# Shaping a minibinder against ribonuclease VapC

The target was ribonuclease VapC from the Asgard group.

Target sequence: MMRHPILGKSKVLSEGKKSMKMLLDTNIFVHAHNHASPHQEKAAGVLREALDGQLEVCITSQILYEFFSVVTNVRRVHHPLSTDQAASICQDLWISGAIEIIEPQITTPSLVFELTRKHGISGAELFDCVLAAIAKENHVKMLLTENVRDFEKYEFLTIRNPFE

Starting binder: EELSEEEAERVIREIERELYRAARELRRERRRGGGRSPRTPRLRLRAYFLALYYGGKLRRIVRRNGRRRYGALFELAERFADEIEELERIR

Every structure and binding outcome here was predicted by computation, and nothing was measured.

## Along the binder's second helix

The first variant changed the binder's Arg44 to Lys, Arg59 to Ile and Arg60 to His. Arg44 and Arg60 had formed salt bridges with the target's Asp92 and Glu41, while Arg59 lay against its His35. The combination was predicted to be very harmful. Lys44 and Ile59 kept their partners, but His60 let go, making that lost charge pair a possible cause.

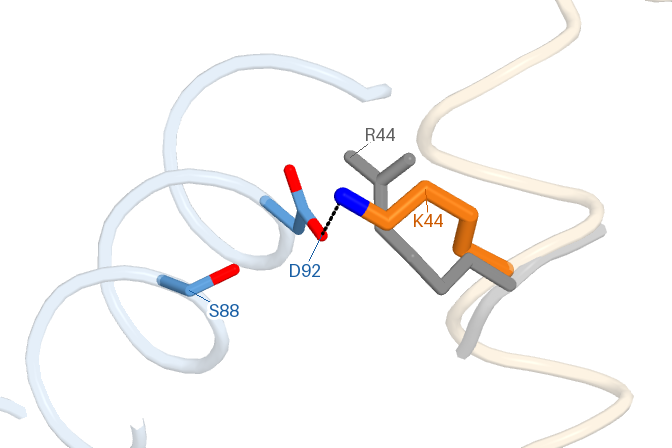
Arg44 to Lys, with the old side chain gray, the new one orange, and target Ser88 and Asp92 blue. In every panel, a dashed line is a polar contact in that particular model; some don't hold up in repeat predictions, and the text doesn't count them.

Again from the starting design came Phe49 to Tyr, Tyr53 to Glu and Arg60 to Glu. Phe49 had touched target Leu47, Leu51 and Leu93, Tyr53 had covered target Ala44, Gly45 and Arg48, and Arg60 had paired with Glu41. Predicted binding hardly moved, and the mutations were not kept. Glu53 formed a salt bridge with target Arg48 and Tyr49 reached target His33, perhaps offsetting the bridge lost at position 60.

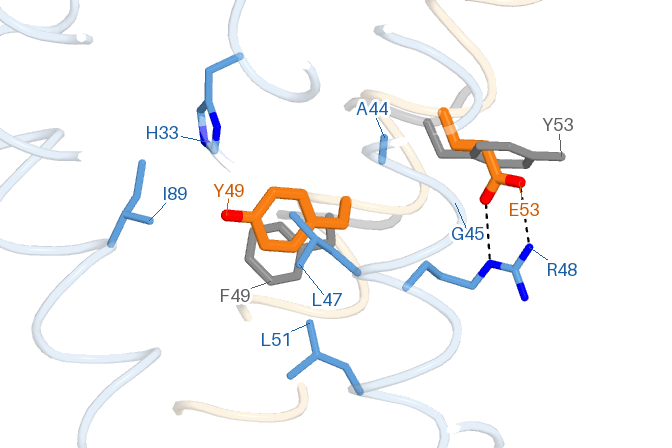
Phe49 to Tyr and Tyr53 to Glu near target His33, Arg48 and Leu51.

Tyr48 to Phe, Arg59 to Gln and Arg60 to Thr followed. Tyr48 had hydrogen-bonded to target His33 and leaned on target Ile89, and the arginines had met the target's His35 and Glu41. This set was predicted to diminish binding greatly. The binder could not be placed reliably, leaving the cause unresolved.

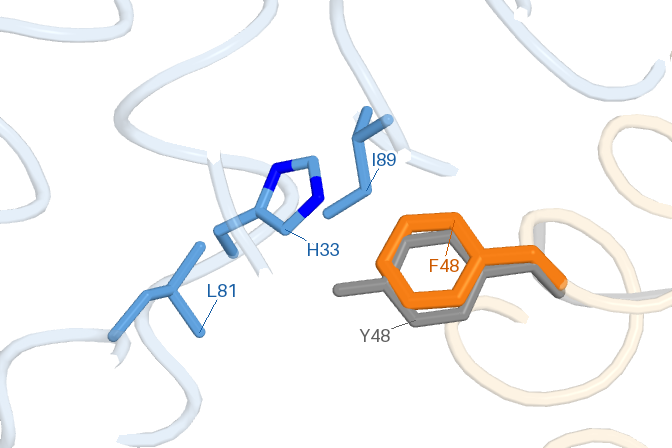
Tyr48 to Phe beside target His33, Leu81 and Ile89.

Another variant combined Tyr48 to Phe with Arg46 to Asn and Leu50 to Glu. Arg46 had touched target Leu51 and paired with target Asp52, while Leu50 rested on target Arg48. These mutations were also predicted to be very harmful. No dependable complex emerged, possibly because several neighboring contacts were disturbed together.

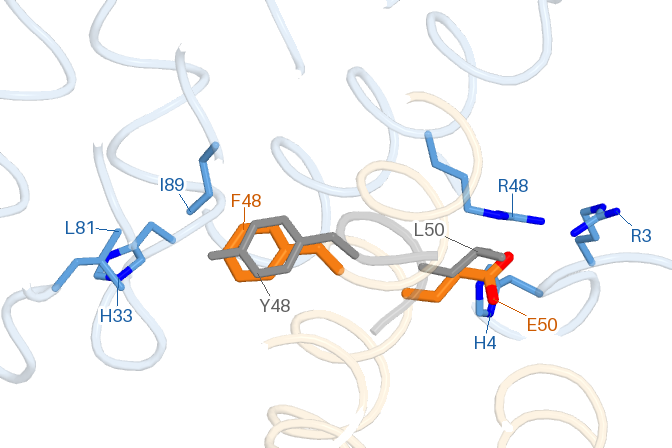
Tyr48 to Phe and Leu50 to Glu near target His33, Arg48 and Ile89.

Next were Leu45 to Lys, Tyr48 to Arg and Arg91 to His. Leu45 had sat against target Asp92 and Leu93, Tyr48 against target His33 and Ile89, and Arg91 had hydrogen-bonded to target Ser88. Predicted binding fell steeply, and the binder's position became uncertain. Two new charges facing a partly hydrophobic surface were a plausible reason.

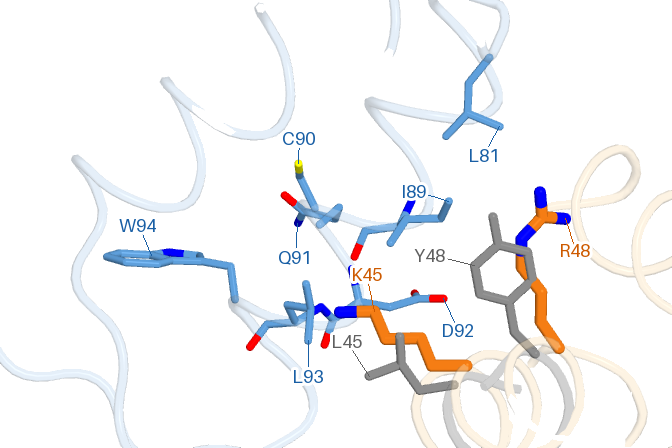
Leu45 to Lys and Tyr48 to Arg, overlaid on the earlier pose near target Ile89, Asp92 and Leu93.

## Around the target's Leu51 and Ala98

Glu18 to Trp, Arg42 to Tyr and Leu45 to Ile replaced residues that had, respectively, grazed target Arg48, touched target Ala98, and met target Asp92 and Leu93. The trio was predicted to be harmful. Ile45 added contacts with target Ile89 and Ala98, but the binder shifted and its Tyr48 no longer nestled against target His33. That rearrangement may have outweighed the gains.

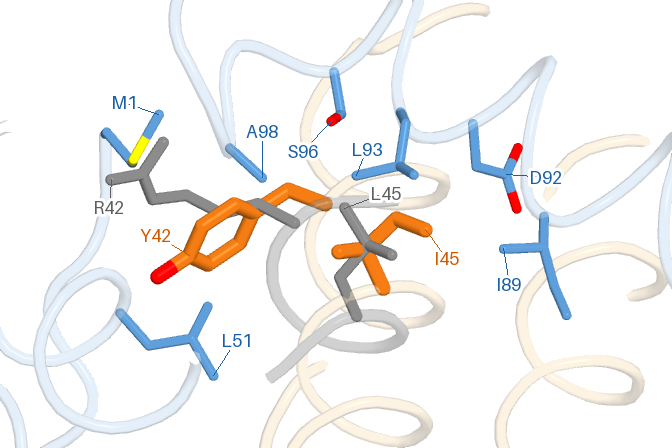
Leu45 to Ile and Arg42 to Tyr beside target Ile89, Leu93 and Ala98.

Arg42 to Asn, Phe49 to Leu and Arg59 to Lys altered the contacts with the target's Ala98, leucine patch and His35. A large loss of binding was predicted, with no trustworthy placement. Leucine may have filled the patch less well than an aromatic ring, though its effect was not isolated.

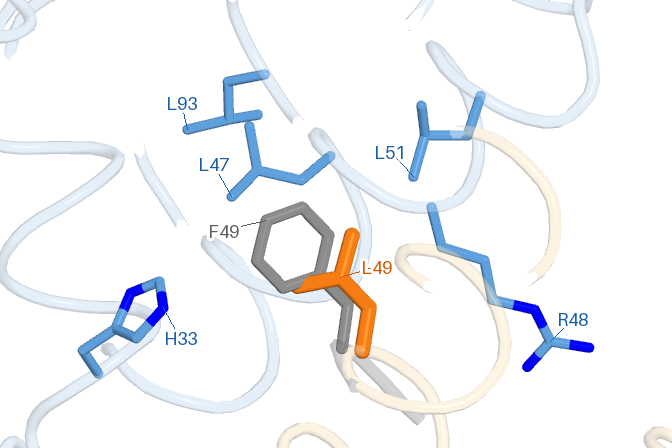
Phe49 to Leu among target Leu47, Leu51 and Leu93.

Then came Glu14 to Ser, Arg44 to Trp and Arg46 to Ile. Glu14 had only brushed target Arg48, whereas the arginines had paired with target Asp92 and Asp52. The variant was predicted to diminish binding sharply. Its bound arrangement was unclear, but neither tryptophan nor isoleucine can form a salt bridge, which probably mattered.

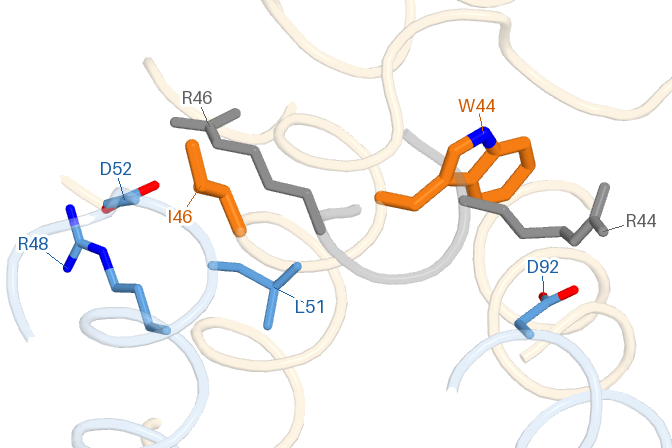
Arg44 to Trp and Arg46 to Ile, overlaid on the earlier pose near target Asp52 and Asp92.

The next variant carried Arg42 to Leu, Phe49 to Tyr and Lys57 to Met, at positions that had touched the target's Ala98, leucine patch and Glu41. It was predicted to boost binding and became the best design so far. Tyr49 stayed against target Leu47 and Leu51 while hydrogen-bonding to His33, Met57 reached target Ile6 and Leu7, and Leu42 made only glancing contacts. Tyrosine's ring and hydroxyl seemed to suit a greasy patch with a polar rim, although the three mutations shared the credit.

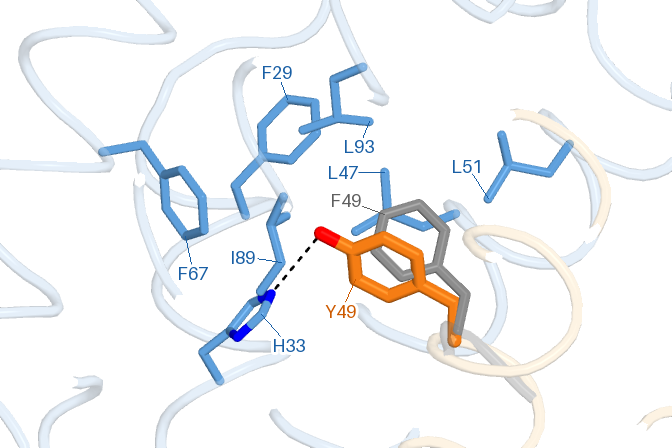
Phe49 to Tyr beside target His33, Leu47 and Leu51.

## The target's Gln40, His33 and Asp92

On this new background came Gly56 to Val, Arg59 to Lys and Arg60 to Gln. Gly56 had skimmed target Gln40 and Glu41, Arg59 had engaged target His35 and Gln40, and Arg60 had paired with Glu41. The set was predicted to be harmful. Val56 made closer contact, but the hydrogen bonds to Gln40 disappeared and Gln60 offered Glu41 only a hydrogen bond. Extra packing apparently did not repay the polar losses.

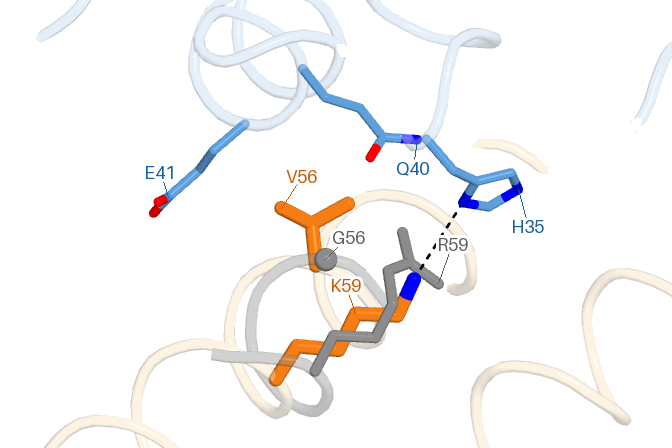
Arg59 to Lys and Gly56 to Val near target His35, Gln40 and Glu41.

Gly33 to Ala and Gly35 to Arg, at binder positions without steady target contacts, accompanied Tyr48 to His, at the ring facing target His33 and Ile89. They were predicted to be harmless but were not adopted. His48 touched both partners without the hydrogen bond, suggesting that this bond was dispensable here.

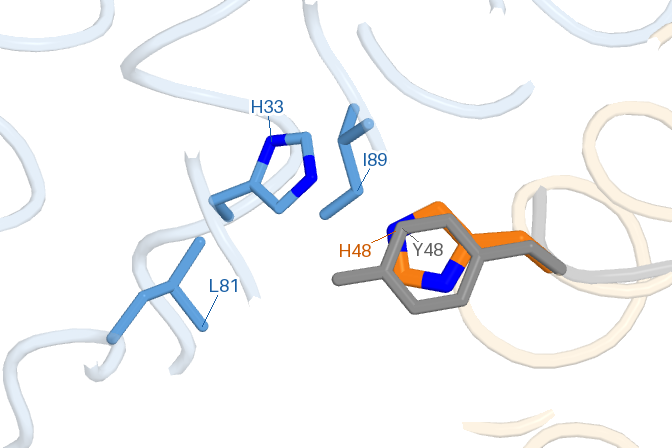
Tyr48 to His beside target His33, Leu81 and Ile89.

Leu3 to Val, Pro41 to Met and Leu45 to Ile came next. Leu3 had touched target Ile6, Pro41 target Asp92 and Ile95, and Leu45 target Leu51, Asp92 and Leu93. Predicted binding stayed about level, so the best design so far stood. Those contacts survived and Ile45 added target Ile89, perhaps balancing the loss of Tyr49's hydrogen bond.

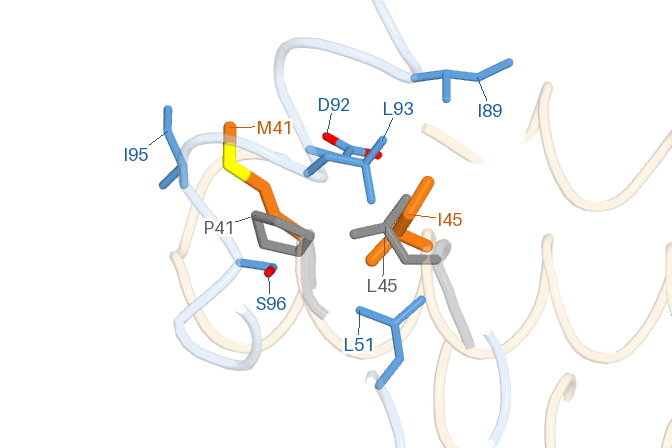
Leu45 to Ile and Pro41 to Met near target Ile89, Asp92 and Ile95.

Another variant made Arg10 to Met, Pro41 to Gln and Arg46 to Phe. Arg10 had lacked a steady partner, Pro41 had met target Asp92 and Ile95, and Arg46 had held the target's Asp52 and Leu51 backbone. The changes were predicted to be severely harmful, and no reliable complex was found. Phenylalanine could supply neither of Arg46's polar interactions, a likely contributor.

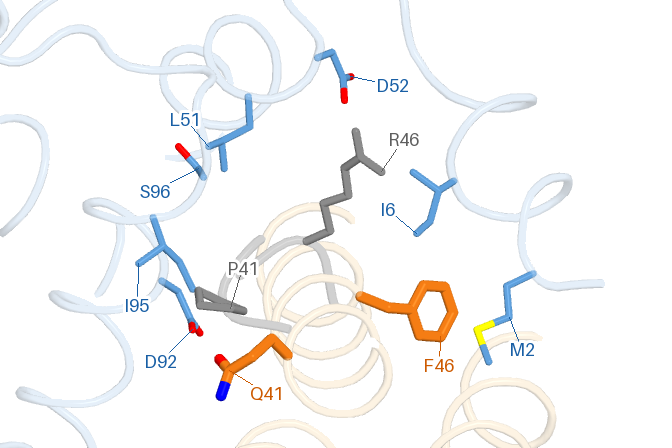
Arg46 to Phe and Pro41 to Gln near target Leu51, Asp52 and Ile95.

## The flanking helices and the central contacts

Glu14 to Arg, Tyr48 to His and Met57 to Lys were tried together. Glu14 had touched target Leu7, Tyr48 target His33 and Ile89, and Met57 target Ile6 and Leu7. The set was predicted to be neutral and was left behind. Arg14 lost contact, His48 kept its packing, and Lys57 returned to target Glu41, hinting that methionine was not essential there.

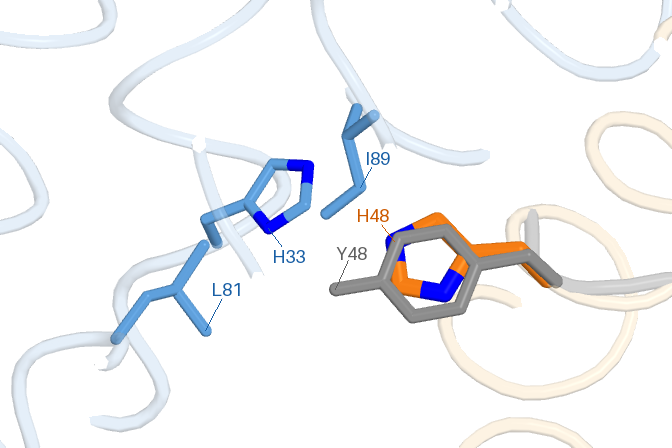
Tyr48 to His with target His33, Leu81 and Ile89.

Glu14 to Arg then joined Tyr49 to Ala and Leu50 to Lys. Tyr49 had contacted target His33, Leu47 and Leu51, and Leu50 had lain on target Arg48. Predicted binding dropped drastically, leaving no clear placement. Alanine probably left a gap, while lysine may have been repelled by Arg48.

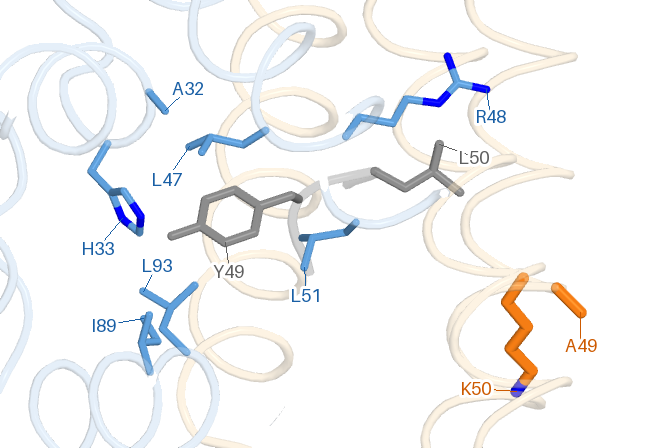
Tyr49 to Ala and Leu50 to Lys, overlaid on the earlier pose near target His33, Arg48 and Leu51.

Arg10 to Glu, Phe80 to Val and Glu85 to Gln lay in the binder's first and third helices. Only Glu85 had made a steady contact, a hydrogen bond to target Gln85. The mutations were predicted to be helpful and were carried forward. Glu10 just reached target His4, and the other two had no steady partner, so direct contacts did not explain the gain. The effect may have been indirect, since binder Arg91 now engaged target Ser88 and Ile89.

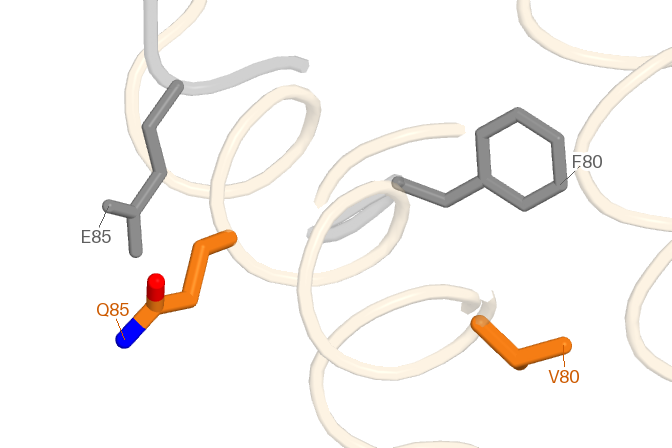
Glu85 to Gln and Phe80 to Val, with the old binder overlaid on the new pose and no target residue close enough to draw.

From there, Pro41 to Tyr, Leu42 to Ser and Arg60 to Asn replaced the contacts with the target's Asp92 and Ile95, its Ser96 and its Glu41, respectively. They were predicted to diminish binding. Tyr41 added Ser96, but Ser42 made little contact, Asn60 traded a salt bridge for a hydrogen bond, and Arg46 lost its bond to the target's backbone. Those losses plausibly added up.

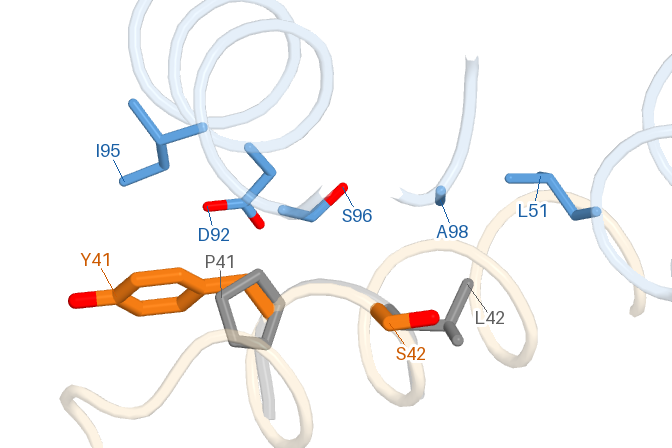
Pro41 to Tyr and Leu42 to Ser near target Asp92, Ile95 and Ser96.

## The whole interface

The best design overall carried Arg10 to Glu, Arg42 to Leu, Phe49 to Tyr, Lys57 to Met, Phe80 to Val and Glu85 to Gln. It was predicted to bind far better than the start, with a confidently modelled interface.

Final binder: EELSEEEAEEVIREIERELYRAARELRRERRRGGGRSPRTPLLRLRAYYLALYYGGMLRRIVRRNGRRRYGALFELAERVADEIQELERIR

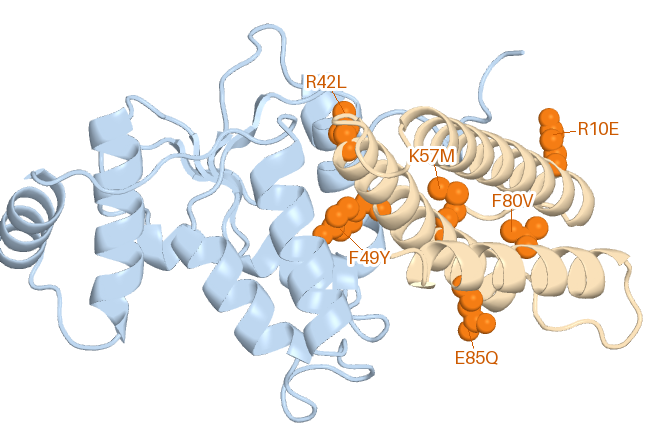
The final complex, with the target pale blue, the binder pale orange and side chains that differ from the start as orange spheres.

The predictions favored a second helix with a hydrophobic center: leucine or a similar side chain at 45 against target Leu51 and Leu93, tyrosine or histidine at 48 against target His33 and Ile89, and an aromatic ring at 49, where tyrosine could also bond to His33. Binder Leu50 and Tyr53 covered target Arg48, although glutamate at 53 was tolerated in one combination.

Around that center, they favored arginines at 44, 46 and 60 facing target Asp92, Asp52 and Glu41, with Arg59 reaching target Gln40 and Arg91 target Ser88. Because mutations always came in groups, these preferences remained inferences. The changes to avoid appeared to be removing the ring at 49, putting charges at 45, 48 or 50, and stripping away the flanking arginines, especially Arg46.